# Mutations in a minibinder against a Chroococcaceae ester cyclase

The target was an ester cyclase from Chroococcaceae.

Target sequence: MSLEQNKSIVLQAYEAFDRGDIETGKALIASDITGCVMGSYTLKGADAFFEYALKMRDAFPDGRHTFEDAIAEDDKVVTRGMFSGTHLAEIMGVPPTGKQVTFSVVHIDRVVNGQVVEHWGQADVMALMQQLGIVNSPALRAS

Starting binder sequence: SNGPDPDDFELAEVFIDYADKTKSINVFEFAVEYMDKTGMLDEKEKKEVEELLEMAKKDPKYKDELAEKLKEVLEKRMSQ

Predicted structure:
């Protein structure tokens, strides 16, 4: 598949996830997908990724990815942008706060035969925790 | 997997401290899961903390013991 087709597959997966289209999202990931979320939180198999996605969806029903970059090379697609939503159900053990959140996300997705077979996701979880009021904001963060 | 990185340790500390502050079983449960999924618990440690978690669900006095144990494991891993 072309680099543009790989980008399209990954972007469609995030769009399906954001709109709650479970069937379309499930068809775009391999049953034996591997990888991690939040940097090193390992997940194996589509069911584990689906469970994680559903927890995120429950916690942020208006959740949406807004990507600034989508870069394809070889069999991989890098997406970079923001996730935003309103915290309306339990996530990470934290009961709903009603707070609006926006935090940085970066993903690497490997695509084979029109399906995501590997996913690595990093999110600014500390910013999320600060916006939820769980952690006091540190002094200006070094960049 | 090469195990947890510095950001994983920082987040684990946040989750443990918040669980300990609130005495929330749900936050304790997530903290244990997070440490497991990021490679901070060996098999013996995993069994021990999961047993403490189950006991803390039944008797609040085990919440303090669980918090202490999670902090102990985190500190050991950070020093390695």
């Amino acid at each position: 598949m072309s680099l543009e087709q790989n980008k399209s597959i990954v972007l469609q997966a995030y769009e399906a996830f954001d709109r709650g289209d479970i069937e379309t999202g499930k068809a775009l990931i391999a049953s034996d997908i591997t990888g991690c979320v939040m940097g090193s939180y390992t997940l194996k198999g589509a069911d584990a990724f689906f469970e994680y996605a559903l927890k995120m969806r429950d916690a942020f029903p208006d959740g949406r990815h807004t990507f600034e970059d989508a870069i394809a090379e070889d069999d991989k697609v890098v997406t970079r942008g923001m996730f935003s939503g309103t915290h309306l159900a339990e996530i990470m053990g934290v009961p709903p706060t009603g707070k609006q959140v926006t935090f940085s996300v970066v993903h690497i997705d490997r695509v084979v035969n029109g399906q995501v077979v590997e996913h690595w996701g990093q999110a600014d979880v500390m910013a999320l925790m600060q916006q939820l009021g769980i952690v006091n904001s540190p002094a200006l963060r070094a960049s | 997997s090469n195990g947890p990185d510095p950001d994983d340790f920082e987040l684990a500390e946040v989750f443990i401290d918040y669980a300990d502050k609130t005495k929330s079983i749900n936050v304790f449960e997530f903290a244990v899961e997070y440490m497991d999924k990021t490679g901070m618990l060996d098999e013996k440690e995993k069994k021990e903390v999961e047993e403490l978690l189950e006991m803390a669900k039944k008797d609040p006095k085990y919440k303090d013991e669980l918090a202490e144990k999670l902090k102990e494991v985190l500190e050991k891993r950070m020093s390695q």

All binding outcomes here were computed from the interfaces of predicted structures, and nothing was measured.

## 1. E33D

Glu33, in the binder's second helix, hydrogen-bonded to the target's Tyr41 and rested against it. E33D shortened the side chain by one carbon and kept its charge.

The candidate was a better predicted binder than the starting design and became the running best. Asp33 kept both interactions, and the binder's Thr38 now also touched Tyr41. The shorter acid may have let the helix settle closer to this target strand.

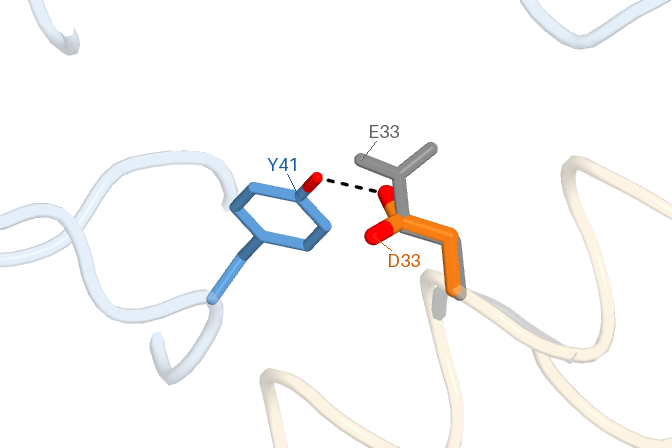
E33D beside the target's Tyr41, with the old side chain in gray, the new one in orange and the target's residues in blue. Only one of the repeated predictions is pictured each time, with dashes for its possible hydrogen bonds; the discussion ignores those that don't recur across predictions.

## 2. D5T

Asp5 lay in a binder loop and only grazed the target's Ser40. D5T exchanged it for an uncharged, branched residue.

This candidate came out ahead in the prediction, so D5T was carried forward with E33D. Thr5 touched Ser40 just as lightly, while the binder's Leu11 regained a contact with the target's Met126 seen in the starting design. The benefit was probably indirect, perhaps through the seating of the first helix.

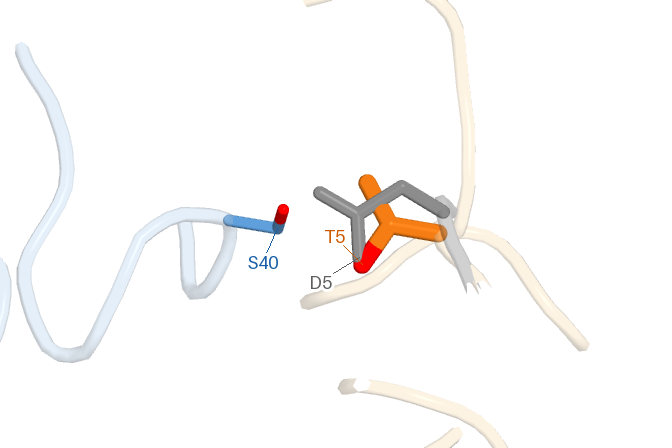
D5T with the target's Ser40.

## 3. D7Y

D7Y put a large aromatic residue in the binder's first helix, where Asp7 had no consistent contact with the target.

Predicted binding was about the same, and the running best stayed in place. Tyr7 formed hydrogen bonds to the backbone of the target's Ala123 and Val125. These may have done little more than replace bonds to water, a common reason why new polar contacts bring no net gain.

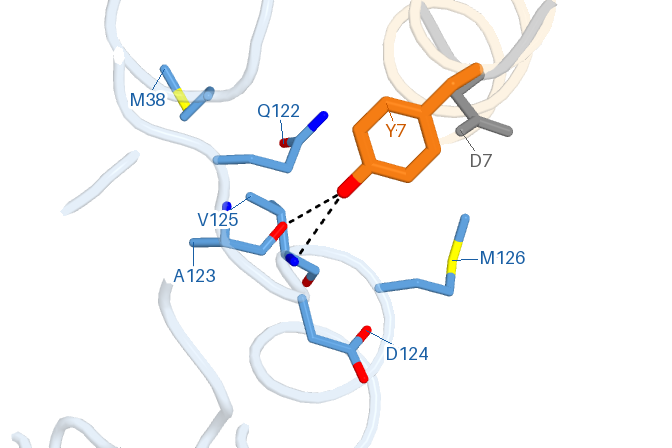
D7Y with the target's Met38 and the stretch from Gln122 to Met126.

## 4. E10I

Glu10, in the binder's first helix, leaned on the target's Met126. E10I made the position hydrophobic.

The candidate came out roughly level in the prediction and was not kept. Ile10 only brushed Met126, and the binder's Leu11 and Val14 both lost their packing against it. Close contact with this methionine therefore seemed dispensable, at least in this candidate.

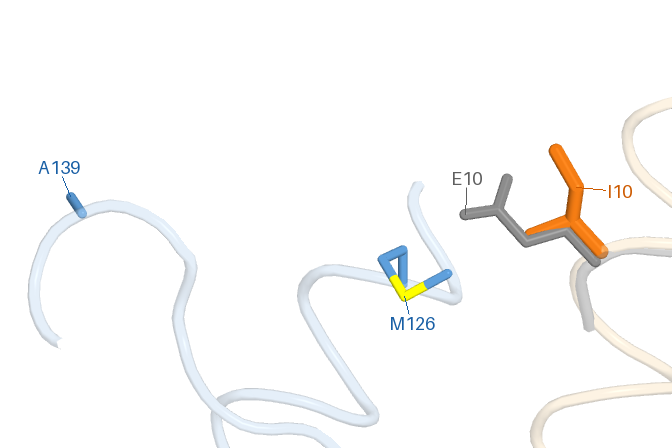
E10I with the target's Met126 and Ala139.

## 5. F30H

The binder's Phe30, in the second helix, lay against Met92 in a target loop. F30H substituted a smaller, more polar ring.

The candidate was predicted to bind far worse and was dropped. It could not be placed reliably on the target, so the contacts of His30 were unknown. Methionine packs well against a nonpolar aromatic face, which histidine probably supplied poorly.

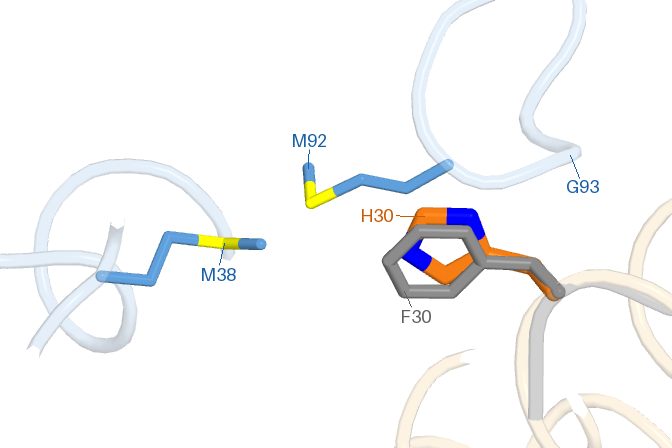
F30H laid onto the earlier design's pose, with the target's Met38, Met92 and Gly93.

## 6. V14L

From the binder's first helix, Val14 touched the target's Met126 and Val135. V14L added one carbon and moved the branch point outward.

This mutation was expected to hurt greatly and was not kept. The binder shifted on the target, leaving Leu14 without a stable contact. The binder's Leu11 also came away from the target's Met126, and its Tyr34 from the target's Met38. Leucine was likely too bulky for the space valine had filled.

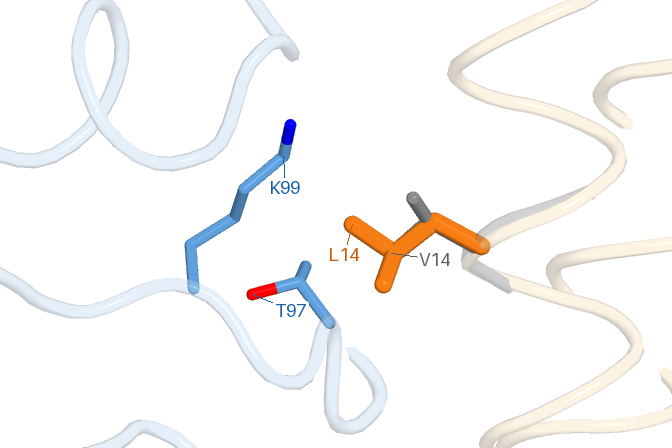
V14L with the old binder laid onto the new pose, showing the target's Thr97 and Lys99.

## 7. K37T

Lys37, in the binder's second helix, lay along the target's Tyr41 and formed backbone hydrogen bonds with the target's Thr42. K37T introduced a short side chain that branches near the backbone.

The result was a much poorer predicted binder, so lysine stayed. Thr37 still touched Tyr41, but the bonds to Thr42 were gone, as was the contact between the binder's Thr38 and Tyr41. Threonine may have altered the local backbone geometry needed to meet the target strand. Even backbone bonds can depend on the choice of side chain.

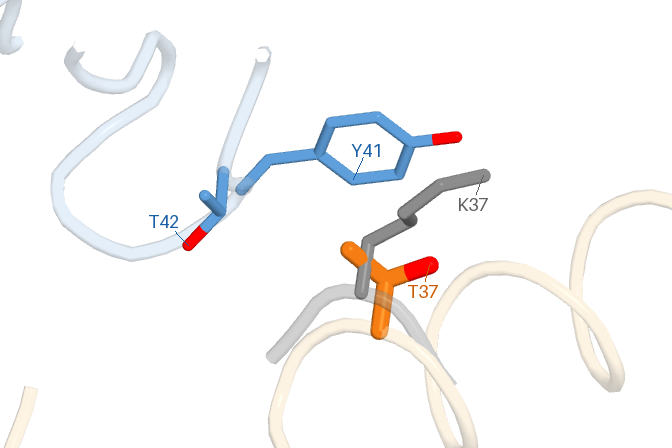
K37T with the target's Tyr41 and Thr42.

## 8. Y34I

The binder's Tyr34 reached from the second helix to the target's Met38 and Tyr41. Y34I replaced its ring with a branched aliphatic group.

The candidate fell far behind in the prediction and was set aside. Ile34 held on to Tyr41 but lost Met38. The binder's Leu11 and Val14 also lost the target's Met126, and its Thr38 lost Tyr41. Isoleucine apparently lacked the reach or flat shape to engage Met38, with effects on both helices.

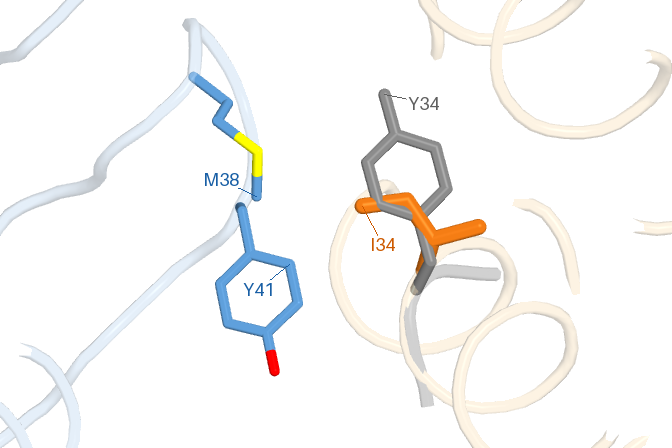
Y34I with the target's Met38 and Tyr41.

## 9. F30L

F30L placed leucine where the binder's Phe30 met the target's Met92, keeping the position nonpolar.

The mutation was predicted to destabilize the complex severely, and Phe30 was retained. As with histidine, no dependable binding arrangement emerged. Taken together, the two candidates suggested that neither a ring nor hydrophobicity alone was enough, and that the site favored phenylalanine's large, flat, nonpolar surface.

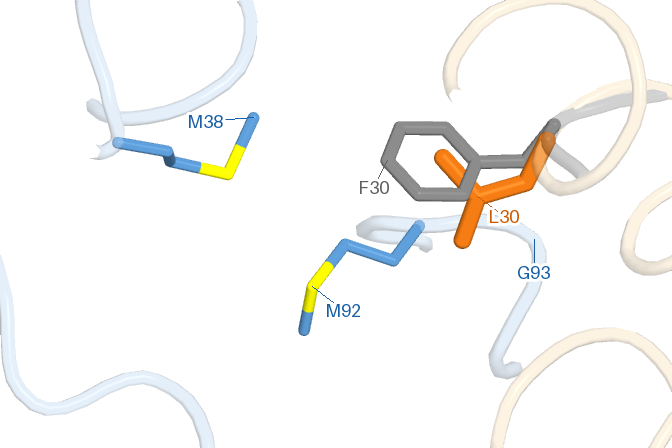
F30L laid onto the earlier design's pose, with the target's Met38, Met92 and Gly93.

## 10. V27T

Val27, in the binder's second helix, sat against Gly93 in a target loop. V27T swapped one methyl group for a hydroxyl.

Predicted binding hardly changed, and the mutation was not carried forward. Thr27 hydrogen-bonded to the backbone of Gly93, while the binder's Asn26 stopped packing against that glycine. The new bond seemed to be an even trade for the lost packing.

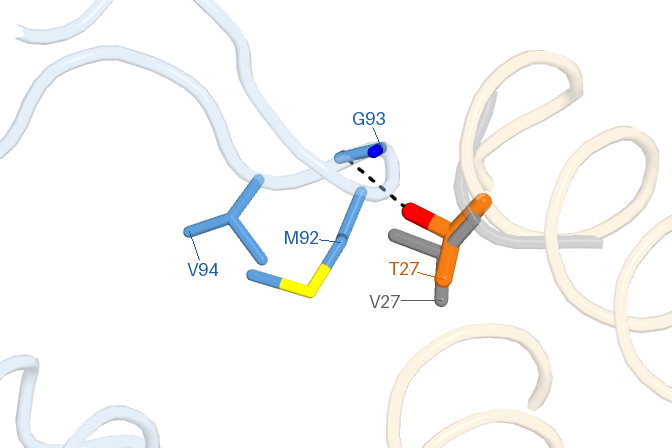
V27T with the target's Met92, Gly93 and Val94.

## 11. T38H

In the running best, Thr38 of the second helix touched the target's Ser40 and Tyr41. T38H put an imidazole ring there.

This candidate was predicted to bind much worse and was discarded. Its placement on the target was too uncertain for contacts to explain the result. One possibility was that the ring crowded the spot where the neighboring binder residue, Lys37, approached the target strand.

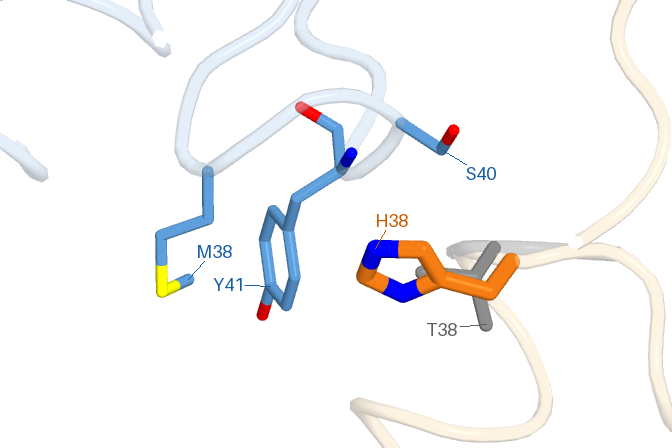
T38H with the target's Met38, Ser40 and Tyr41.

## 12. Y34F

Y34F removed only the hydroxyl from the binder's Tyr34, which contacted the target's Met38 and Tyr41.

The mutation was expected neither to help nor to hurt appreciably, and the running best kept tyrosine. Phe34 retained Met38 and lost Tyr41, the reverse of what isoleucine had done. The comparison pointed to an aromatic ring against Met38 as the important feature of this position.

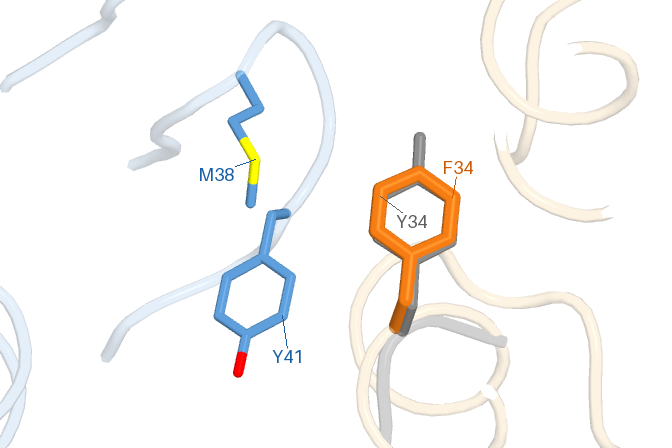
Y34F with the target's Met38 and Tyr41.

## 13. L11M

Leu11, in the binder's first helix, nestled against Val125 and Met126 in a target helix. L11M made the side chain longer and unbranched.

The candidate was a poorer predicted binder and was not kept. Met11 still touched Val125 but traded Met126 for the target's Met129, and the binder's Val14 also lost Met126. Since E10I had shed Met126 contacts without a clear penalty, the cost here may have come from methionine's shape or greater flexibility.

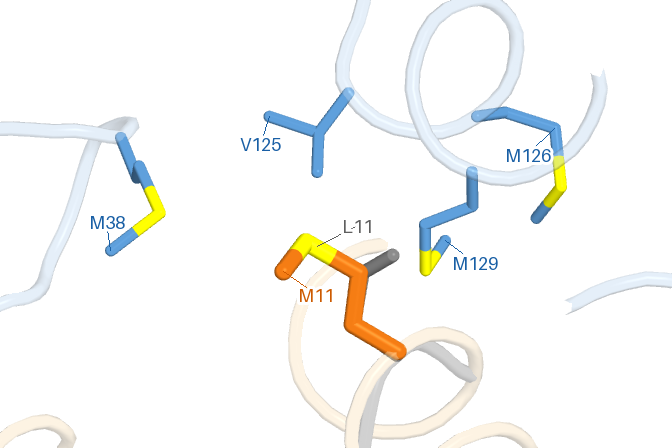
L11M with the target's Met38, Val125, Met126 and Met129.

## 14. L11A

L11A cut the same binder leucine, the partner of the target's Val125 and Met126, down to a methyl group.

In the prediction this candidate came out far behind, so Leu11 stayed. The binder had no trustworthy position on the target. Alanine probably left a hydrophobic space empty, which would explain why it fared worse than methionine, a residue close to leucine in bulk.

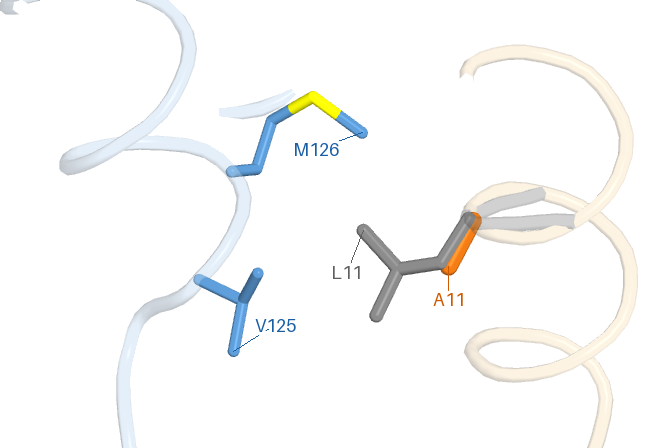
L11A laid onto the earlier design's pose, with the target's Val125 and Met126.

## 15. Y18I

Tyr18, in the binder's first helix, rested on Ile134 in a target loop. Y18I substituted a shorter, wholly nonpolar side chain.

The mutation was predicted to destabilize the complex greatly and was left behind. The modelled arrangement was too doubtful to show what Ile18 touched. Isoleucine may have been unable to span the distance that tyrosine covered, even though the partner was hydrophobic.

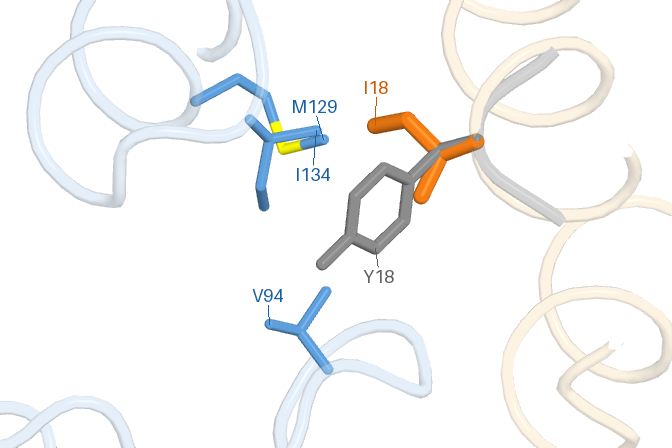
Y18I laid onto the earlier design's pose, with the target's Val94, Met129 and Ile134.

## 16. V27A

V27A trimmed the binder's Val27, which lay against the target's Gly93, to alanine.

The candidate was predicted to bind better and became the running best, adding V27A to D5T and E33D. Ala27 only skimmed Gly93, and the binder's Asn26 lost its packing there, but the binder's Tyr18 gained a contact with the target's Val94. Threonine, about the size of valine, had made little difference, so the smaller size probably mattered, perhaps by letting this target loop settle toward Tyr18.

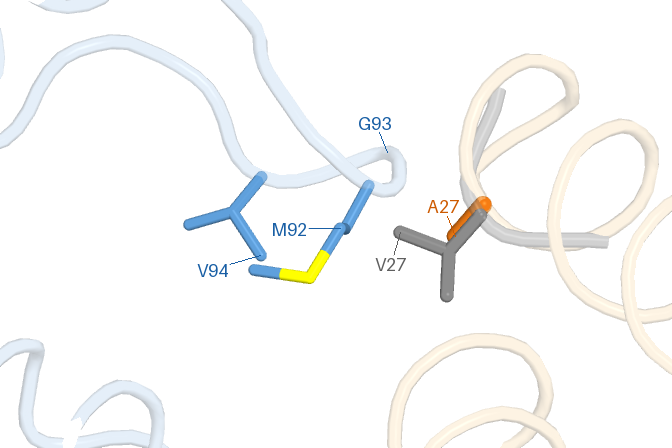
V27A with the target's Met92, Gly93 and Val94.

## 17. Y18F

The binder's Tyr18 now touched both Val94 and Ile134 of the target. Y18F took away its hydroxyl and left the ring.

This was a far poorer predicted binder, and tyrosine was retained. Phe18 kept both contacts, while the binder's distant Thr38 lost the target's Tyr41. The contacts did not explain so large a drop. Along with Y18I, the result suggested that the whole tyrosine mattered, although no hydrogen bond from its hydroxyl to the target was seen.

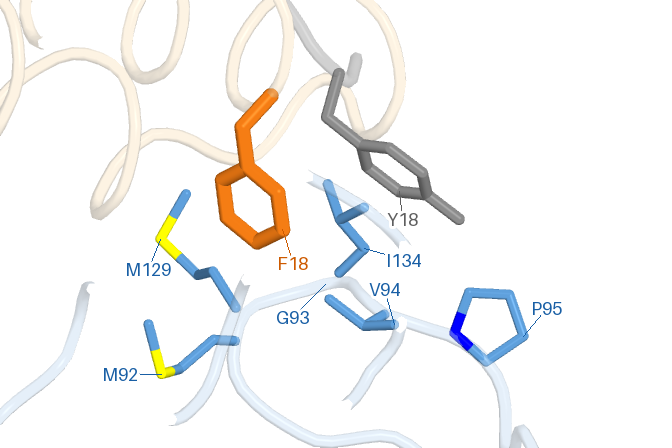
Y18F with the target's loop from Met92 to Pro95, along with its Met129 and Ile134.

## 18. D33W

The binder's Asp33 both touched and hydrogen-bonded to the target's Tyr41. D33W replaced the small acid with a bulky indole.

The mutation was expected to hurt badly and was not adopted. Trp33 lay against the target's Met38 and Tyr41 without the hydrogen bond. The binder's Tyr34 lost Met38, and its Lys37 lost both Tyr41 and the backbone-to-backbone bond with the target's Thr42. Tryptophan appeared to make its contacts at the expense of its neighbors' more useful ones.

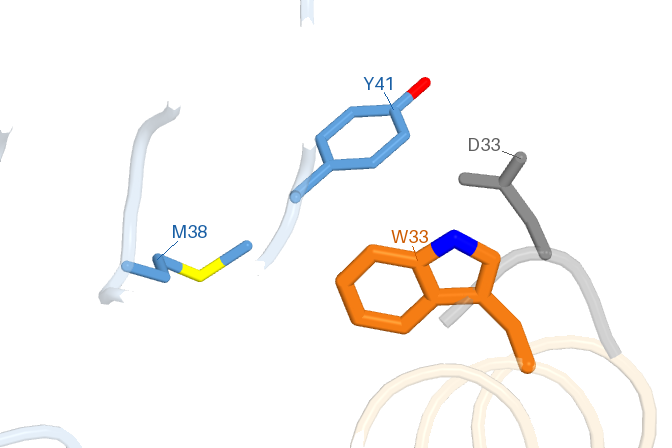
D33W with the target's Met38 and Tyr41.

## What the predictions favored

The overall best was candidate 16, carrying D5T, V27A and E33D. It was predicted to bind far better than the starting design, and its interface was modelled with confidence.

Final binder sequence: SNGPTPDDFELAEVFIDYADKTKSINAFEFAVDYMDKTGMLDEKEKKEVEELLEMAKKDPKYKDELAEKLKEVLEKRMSQ

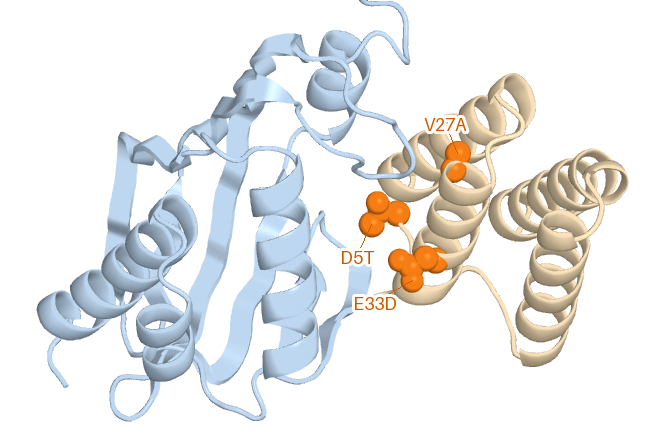
The whole final complex, with the target in pale blue, the binder in pale orange and the side chains changed by D5T, V27A and E33D as orange spheres.

On the target's hydrophobic surface, the predictions favored closely fitted binder side chains: leucine at 11 against Val125 and Met126, compact valine at 14 against Met126 and Val135, tyrosine at 18 against Val94 and Ile134, and phenylalanine at 30 against Met92. The binder's Phe15 also touched the target's Met92 and Met129, but it was never varied.

Along the target's stretch from Met38 to Thr42, they favored a short acid at binder position 33 to bond with Tyr41, and tyrosine or phenylalanine at 34 to cover Met38. Lysine at 37 supported backbone bonds to Thr42, and threonine at 38 fitted beside Ser40 and Tyr41. The hydrogen bond from the binder's Asp8 to Ser40 went untested.

At the edges, the predictions preferred alanine at binder position 27 and threonine at 5, while extra hydrogen bonds from 7 or 27 brought no clear gain. The changes they disfavored were added bulk at 14, 33 or 38, a smaller or more flexible residue at 11, threonine at 37, loss of the ring at 34, and even conservative replacements at 18 or 30.